The starting design is a nanobody that lays its CDR2 and CDR3 loops across the β-strands of its target, Multimerin-2 from Mizuhopecten yessoensis. All the structures and binding effects described here are computed, and none has been measured.

Target sequence: MNNGHDYHPSTGEFTCDVAGMYLFTLSANVSPGHEMLFCMKYNGHHWRYMAASGSGSHHQTASVSALYRMKHGDIMTVELTRNTDNTMATTTFEGVLLY

Starting nanobody: EVQLQASGGGLVQAGGSLRLSCAASGSVSNIVQMAWYRQSPGKERELVAKSLYRFIDYADSVKGRFTISNDAAKNTVDLQMNSLKPEDTAVYYCNALKEGVGPDPEPMTDVWGQGTQVTVSS

Modelled complex:
Amino acid sequence: MNNGHDYHPSTGEFTCDVAGMYLFTLSANVSPGHEMLFCMKYNGHHWRYMAASGSGSHHQTASVSALYRMKHGDIMTVELTRNTDNTMATTTFEGVLLY
Amino acid sequence: EVQLQASGGGLVQAGGSLRLSCAASGSVSNIVQMAWYRQSPGKERELVAKSLYRFIDYADSVKGRFTISNDAAKNTVDLQMNSLKPEDTAVYYCNALKEGVGPDPEPMTDVWGQGTQVTVSS
Repeated sequence: MNNGHDYHPSTGEFTCDVAGMYLFTLSANVSPGHEMLFCMKYNGHHWRYMAASGSGSHHQTASVSALYRMKHGDIMTVELTRNTDNTMATTTFEGVLLY
Repeated sequence: EVQLQASGGGLVQAGGSLRLSCAASGSVSNIVQMAWYRQSPGKERELVAKSLYRFIDYADSVKGRFTISNDAAKNTVDLQMNSLKPEDTAVYYCNALKEGVGPDPEPMTDVWGQGTQVTVSS
């Protein structure tokens, strides 16, 4: 429900089936005047921040890609840890097994 | 492999101002947060101000009086302390929080600088 109450923190979740090395990619498109801080969390633990700032008069895109060794049942999540207001960002979060 | 050097402490009268500076050197690329803590005799170390990327938090006791600022070109974080009170007397410590490097899970770790004494006289 998004009728003016809350935009809340999880923007994606990946559960590992096949153990191996994964490439995770997170990107966000952030409106002018907004600042956001995303965090990829491995089994609930903070692992990698992505800061996104929409300074100036245009939308700005931030992205991060990182490798992580995943085991069966491990969970990678994306959390919107901080923002300057309750504005949502358009995000893409993917994990790809490499080997 | 990260070293923090704090400076700028000293003796000042109540109502006065001081500016603390903390310079980070070494492997600084994985620092995600810089912070100032303080410790008075007989008390636990307490957070004064922190900067996590562009997000800034202050202890309630210093809001409106203290300002944290970063200079990424010099890898420094400063604490401007205005309207100082005797209860601000403490050793002030610079702190950095580092992300782990590589694909294996590593906890984020703290790095501490040596303290600098701030003394506020009545």

Numbering runs sequentially along each chain, without an antibody scheme. In CDR2, binder Leu52, Tyr53 and Phe55 cover a hydrophobic patch around target Leu37 and Tyr49, while binder Arg54 and Asp57 form salt bridges with target Glu35 and Arg82. In CDR3, Glu99 pairs with target Arg48, and binder Pro103 through Pro105 run alongside target Leu67 through Arg69. Binder Val32 and Met108 also rest on target Tyr49. Each design is made from, and compared with, the best so far, which I call the parent.

The first design combines Tyr53Met with Gly100Asn. The tyrosine lies against target Leu37, Tyr49 and Ala51, and the glycine grazes target Arg48. It scores above the start and becomes the parent. Met53 keeps the same three partners, and Asn100 gains a backbone hydrogen bond to target Arg48, though binder Arg54 and Phe55 lose some packing. A flexible thioether may fit the patch better, or the new bond may steady CDR3; the two effects cannot be separated.

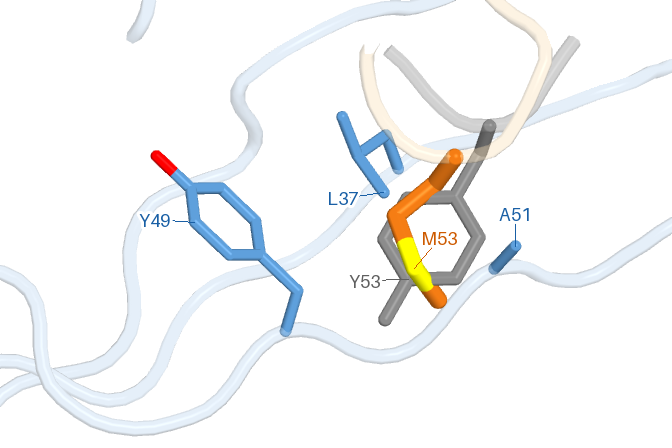
Tyr53Met beside target Leu37, Tyr49 and Ala51, with the old side chain gray, the new one orange and target residues blue. Each close-up shows one of several predicted models, with close polar atoms joined by dashes; the text counts only contacts that most of the models share.

Leu52Pro and Pro105Val alter a leucine touching target Leu37 and Tyr49 and a proline touching target Tyr42 and Tyr68. This design is far less likely to bind, by the model, and has no reliable placement. Proline at 52 removes a backbone NH and may distort CDR2, although the valine could contribute.

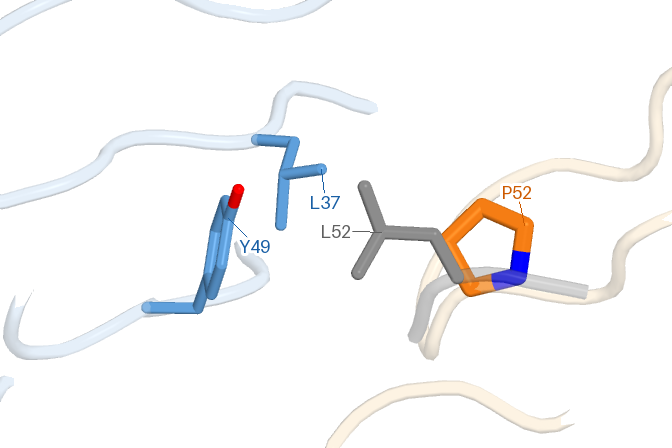
Leu52Pro with target Leu37 and Tyr49.

Met53Tyr restores the original residue over target Leu37, Tyr49 and Ala51, while Glu99Val removes a glutamate that leans on target Arg48 and hydrogen-bonds to the Tyr49 backbone. The pair is predicted to be very damaging, and the pose becomes uncertain. Since the start docks with Tyr53, suspicion falls on Val99, whose short side chain cannot accept a hydrogen bond.

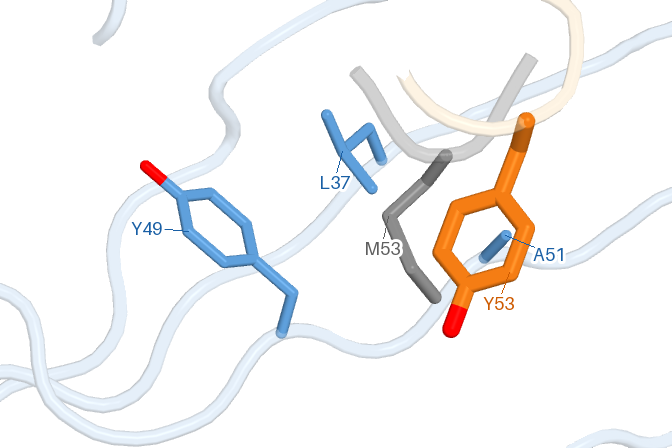
Met53Tyr with target Leu37, Tyr49 and Ala51.

Glu99Ile replaces the same glutamate, together with Val101Asp at a residue that only brushes target Arg48. The design scores far below the parent, with no dependable pose. Two designs with branched hydrocarbons at 99 now suggest that this position needs its polar reach, though neither isolates it.

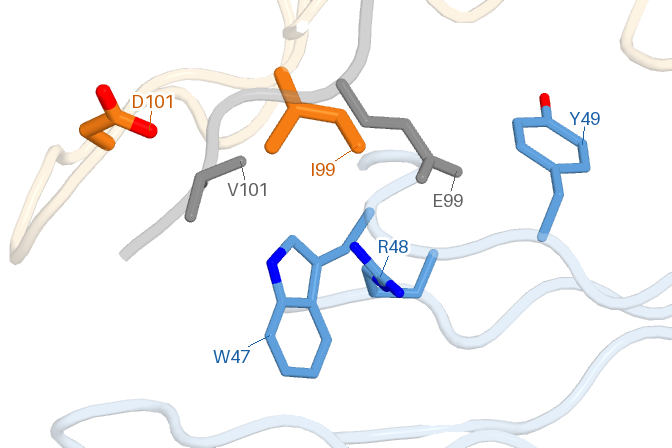
Glu99Ile and Val101Asp with target Trp47, Arg48 and Tyr49.

Phe55Met and Asp57Pro change the ring lying on target Glu35, Met36, Leu37 and Arg82, and the acid paired with that arginine. They are predicted to diminish binding sharply. There is no trustworthy complex to inspect, but losing a flat ring and a charge while constraining the backbone could well undo the grip of CDR2.

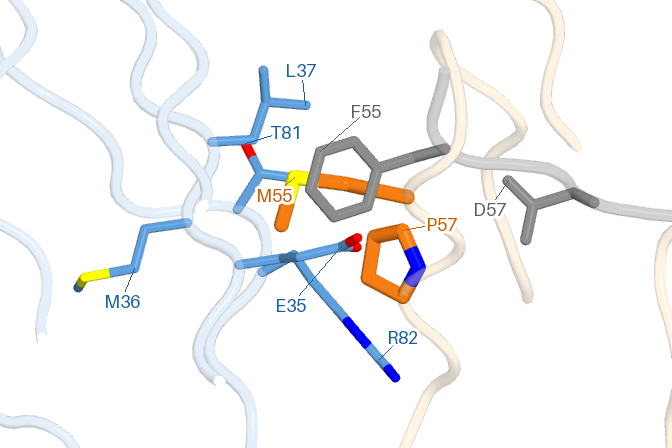
Phe55Met and Asp57Pro with target Glu35, Met36, Leu37, Thr81 and Arg82.

Leu52Val shortens the side chain on target Leu37 and Tyr49. With it, Pro103Ala replaces a proline that sits against target Met21, Leu67 and Tyr68 and shares a backbone hydrogen bond with Arg69. The result is a poorer predicted binder. Val52 keeps its partners, but Ala103 has no lasting contact, and the shifted pose breaks the bridge from binder Asp57 to target Arg82. The proline may help hold CDR3 in register.

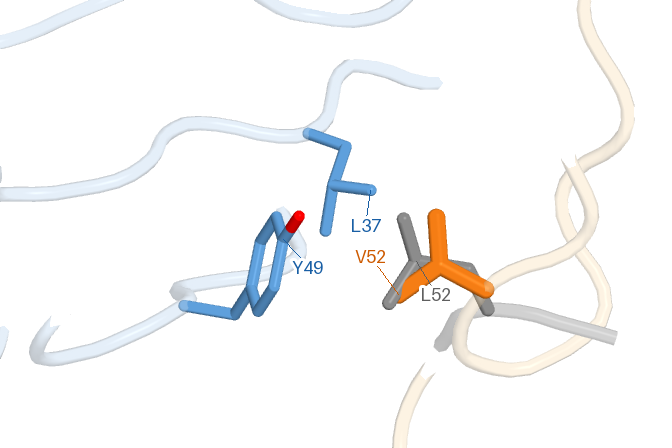
Leu52Val with target Leu37 and Tyr49.

Ile56Thr and Asp57Leu both lie by target Arg82, which the isoleucine skims and the aspartate pairs with. This design scores below the parent. Thr56 has no steady partner, Leu57 rests on target Thr81 and Arg82, and the nanobody shifts, taking its Val32 and Met53 off target Tyr49. Hydrophobic contact seems a poor substitute for the charge pair.

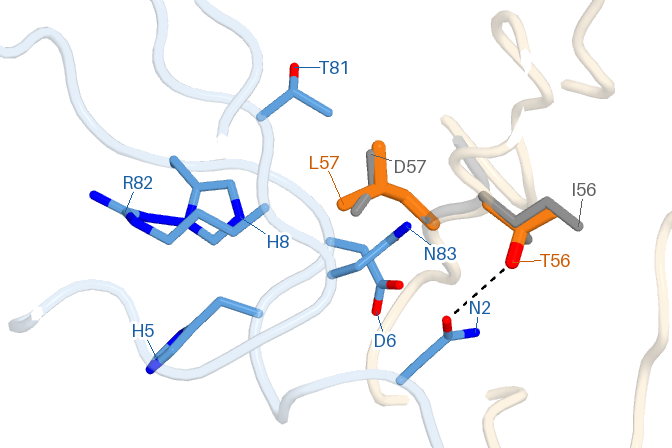
Asp57Leu and Ile56Thr with target residues including Thr81, Arg82 and Asn83.

Ile56Val and Val101Ala trim side chains that lightly touch target Arg82 and Arg48, respectively. They are predicted to be tolerated, scoring about level with the parent, which is kept. Both light contacts persist, so the extra bulk is probably dispensable. Nearby, binder Pro105 leaves target Tyr42 and Tyr68, while binder Pro107 meets target Trp47.

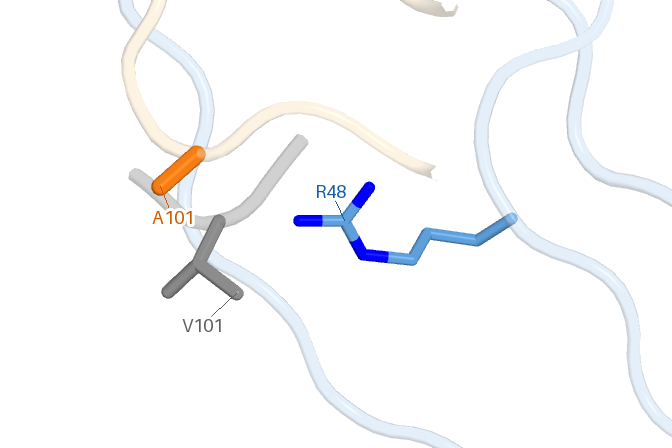
Val101Ala with target Arg48.

Asn100Ser and Pro103Asn revisit the residue bonded to target Arg48 and the proline beside target Met21 and Leu67 through Arg69. Predicted binding is essentially unchanged, and the parent stays. Ser100 preserves the backbone bond, Asn103 merely grazes target Met21, and binder Pro107 again gains contact as Pro105 loses it. Pro103 therefore looks replaceable, which cautions against blaming its loss alone for the Leu52Val and Pro103Ala result.

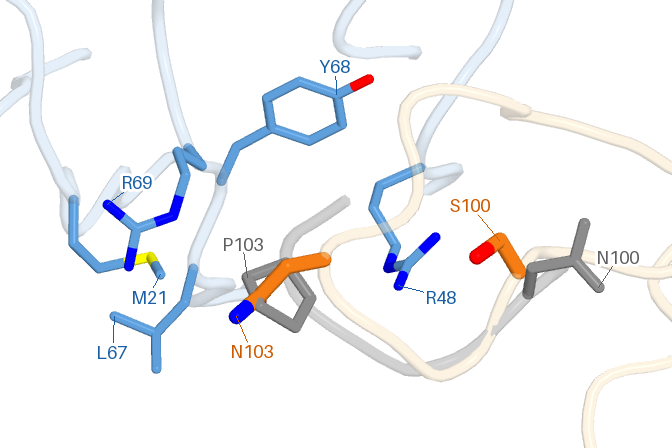
Pro103Asn and Asn100Ser with target Met21, Arg48, Leu67, Tyr68 and Arg69.

Leu52Ile and Phe55Val put β-branched residues at two positions that share target Leu37. The design is a much poorer predicted binder, with no convincing placement. Valine probably covers too little of the surface the ring occupied, and isoleucine may be the wrong shape for 52.

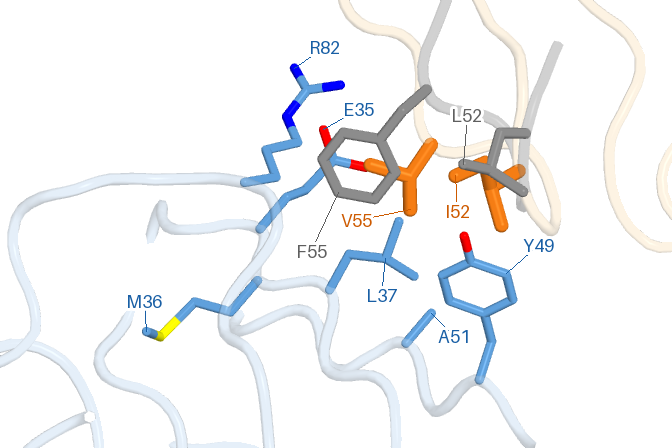
Phe55Val and Leu52Ile with target Glu35, Met36, Leu37, Tyr49, Ala51 and Arg82.

Pro105Lys replaces the proline on target Tyr42 and Tyr68, and Thr109Ile changes a residue without a steady target contact. Together they are predicted to boost binding greatly, and this becomes the parent. Lys105 makes a backbone hydrogen bond to target Tyr68, binder Asp104 settles against target Arg69, and binder Pro107 reaches target Tyr42. Ile109 stays off the target, and binder Lys50 comes near the like charge of target Arg82. Releasing the proline's constraint may let CDR3 lie closer, though isoleucine could help by shaping the loop.

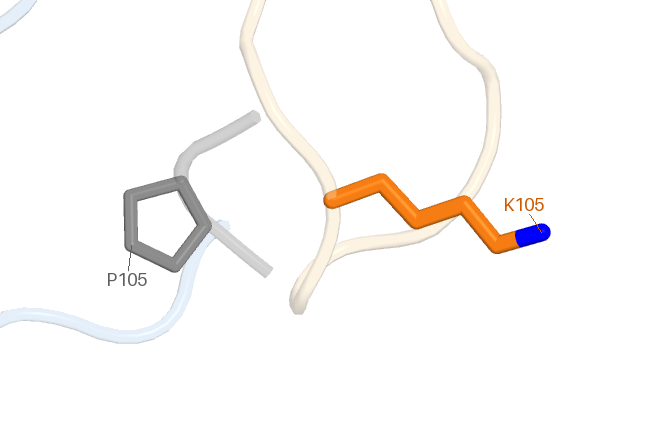
Pro105Lys, with no target residue near enough to be drawn.

Leu52Phe enlarges the residue on target Leu37 and Tyr49, and Asn100Gly reverts the one bonded to target Arg48. The design scores far below its parent. Both positions keep those contacts, and although binder Pro107 loses target Tyr42, the contacts hardly explain so large a drop. Crowding at 52 or a looser CDR3 is possible.

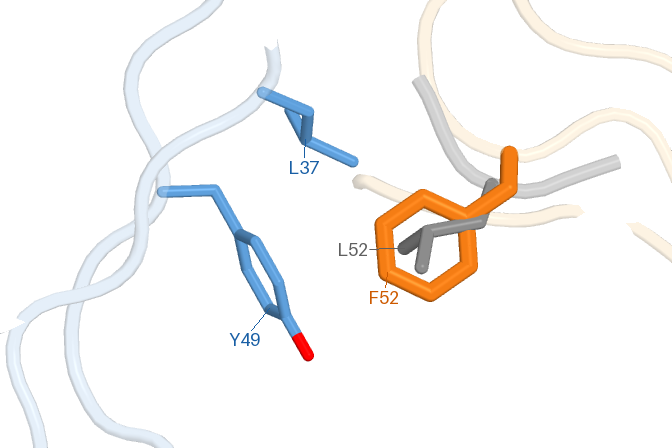
Leu52Phe with target Leu37 and Tyr49.

Asp57Tyr and Asn100Gln change the partners of target Arg82 and Arg48. By the model, this design is much less likely to bind. Tyr57 lies on target Thr81 with no salt bridge, and Gln100 loses the backbone bond. Either loss could matter, but every design that removes Asp57 has scored lower.

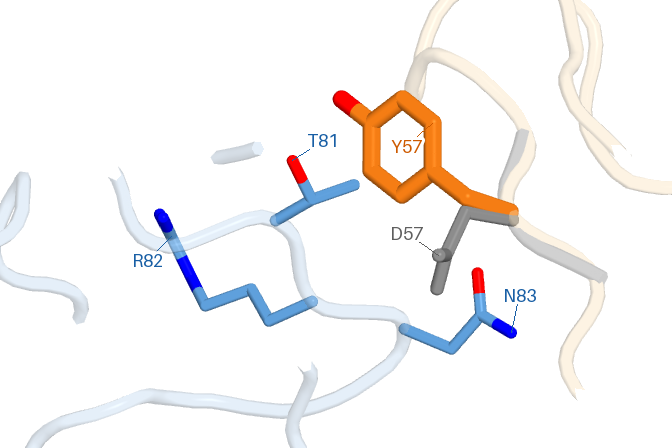
Asp57Tyr with target Thr81, Arg82 and Asn83.

Asn30Gly changes a CDR1 residue with no steady partner, and Val101Pro one that just reaches target Arg48. The combination is predicted to be severely damaging. Neither new residue holds the target, and the pose shifts, pulling binder Val32 from target Tyr49 and binder Met53 from target Leu37, while binder Lys50 pairs with target Glu79. Because alanine is tolerated at 101, altered backbone preferences are a likelier cause than lost bulk.

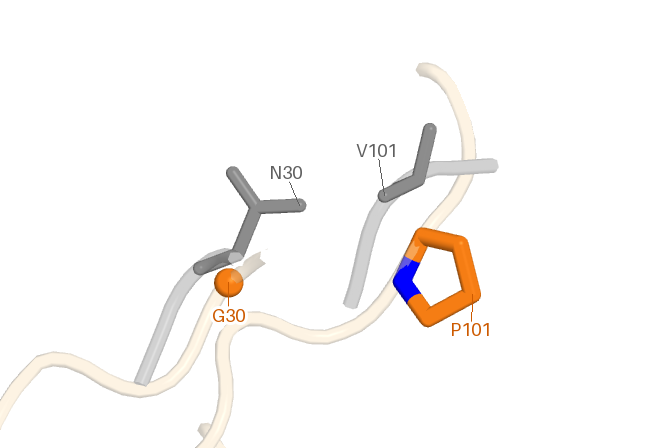
Val101Pro and Asn30Gly, with no target residue close enough to show.

Glu99Asp shortens the acid that contacts target Arg48 and the Tyr49 backbone, while Pro107Ala removes a ring resting on target Tyr42 and Trp47. The design scores far below the parent. Asp99 forms a salt bridge with target Arg48 but misses the backbone, binder Asn100 loses its hydrogen bond, and Ala107 has no stable contact. Charge alone may be insufficient at 99, though losing the proline's aromatic contacts could matter as much.

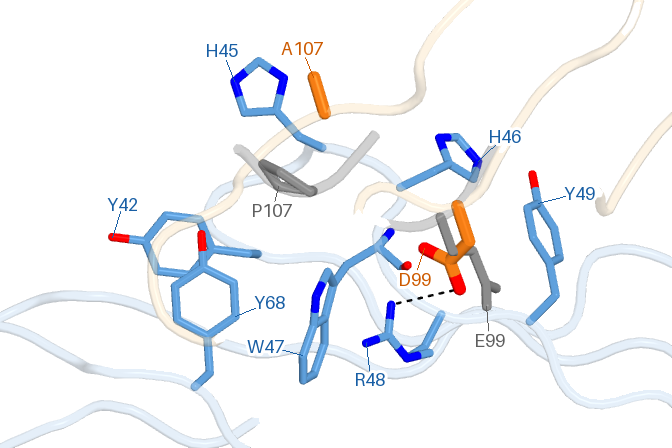
Pro107Ala and Glu99Asp with target residues including Tyr42, Trp47, Arg48 and Tyr49.

Phe55Trp expands the ring that now touches target Glu35, Leu37 and Arg82, and Gly102Met adds a side chain where the loop brushes target Tyr68. The pair is predicted to be advantageous and is carried forward. Trp55 adds target Met36 and Ala51 to its partners, Met102 remains peripheral, and binder Asp104 loses its salt bridge to target Arg69. The broader indole is the more visible explanation, though it is not tested alone.

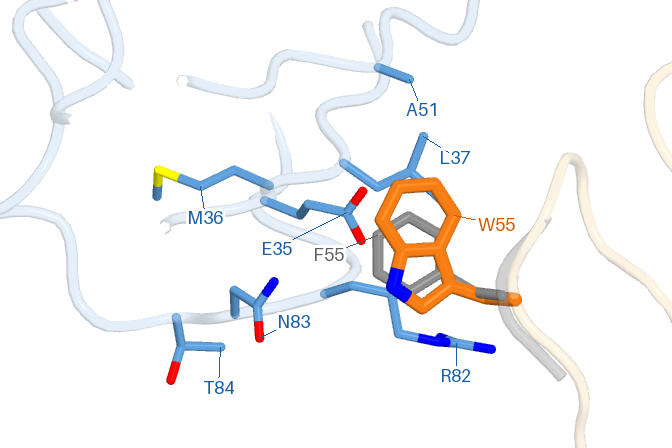
Phe55Trp with target residues including Glu35, Met36, Leu37, Ala51 and Arg82.

Arg54Phe and Pro107Gly replace the salt-bridge partner of target Glu35 and the proline on target Tyr42 and Trp47. This is a far poorer predicted binder. Phe54 takes over target Ala51 from binder Trp55, and Gly107 only skims target His46, Trp47 and Arg48. The lost charge pair, competition between rings and a floppier CDR3 may all contribute.

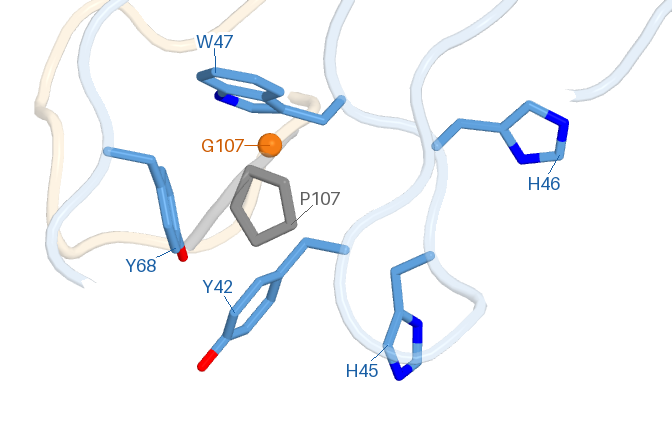
Pro107Gly with target Tyr42, His45, His46, Trp47 and Tyr68.

The best design overall carries Tyr53Met, Phe55Trp, Gly100Asn, Gly102Met, Pro105Lys and Thr109Ile. It scores far above the start, and its interface is predicted with confidence.

Final nanobody: EVQLQASGGGLVQAGGSLRLSCAASGSVSNIVQMAWYRQSPGKERELVAKSLMRWIDYADSVKGRFTISNDAAKNTVDLQMNSLKPEDTAVYYCNALKENVMPDKEPMIDVWGQGTQVTVSS

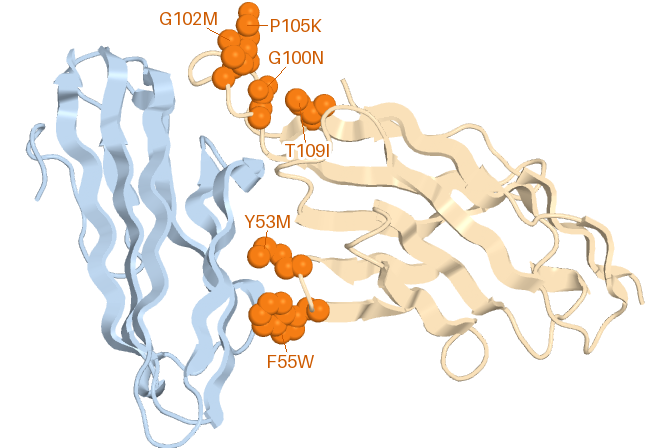
The final complex, with the target pale blue, the binder pale orange and side chains that differ from the start as orange spheres.

Since all the mutations come in pairs, preferences at single positions remain inferences. Over target Leu37, Tyr49 and Ala51, the predictions favor a hydrophobic CDR2, with leucine at 52, methionine at 53 and a large aromatic, preferably tryptophan, at 55. They favor complementary charges around that patch, with binder Arg54 facing target Glu35 and binder Asp57 facing target Arg82.

In CDR3, they favor a glutamate at 99 that reaches the backbone of target Tyr49, a small polar asparagine or serine at 100, and proline at 107 against target Tyr42 and Trp47. Lys105, with its backbone bond to target Tyr68, is favored together with Ile109. Binder positions 56 and 101 accept modest trimming, and 103 accepts asparagine. The changes to avoid, by the model, are reshaping Leu52, shrinking the ring at 55, removing the charges at 54, 57 or 99, replacing Pro107, and introducing proline at 52, 57 or 101.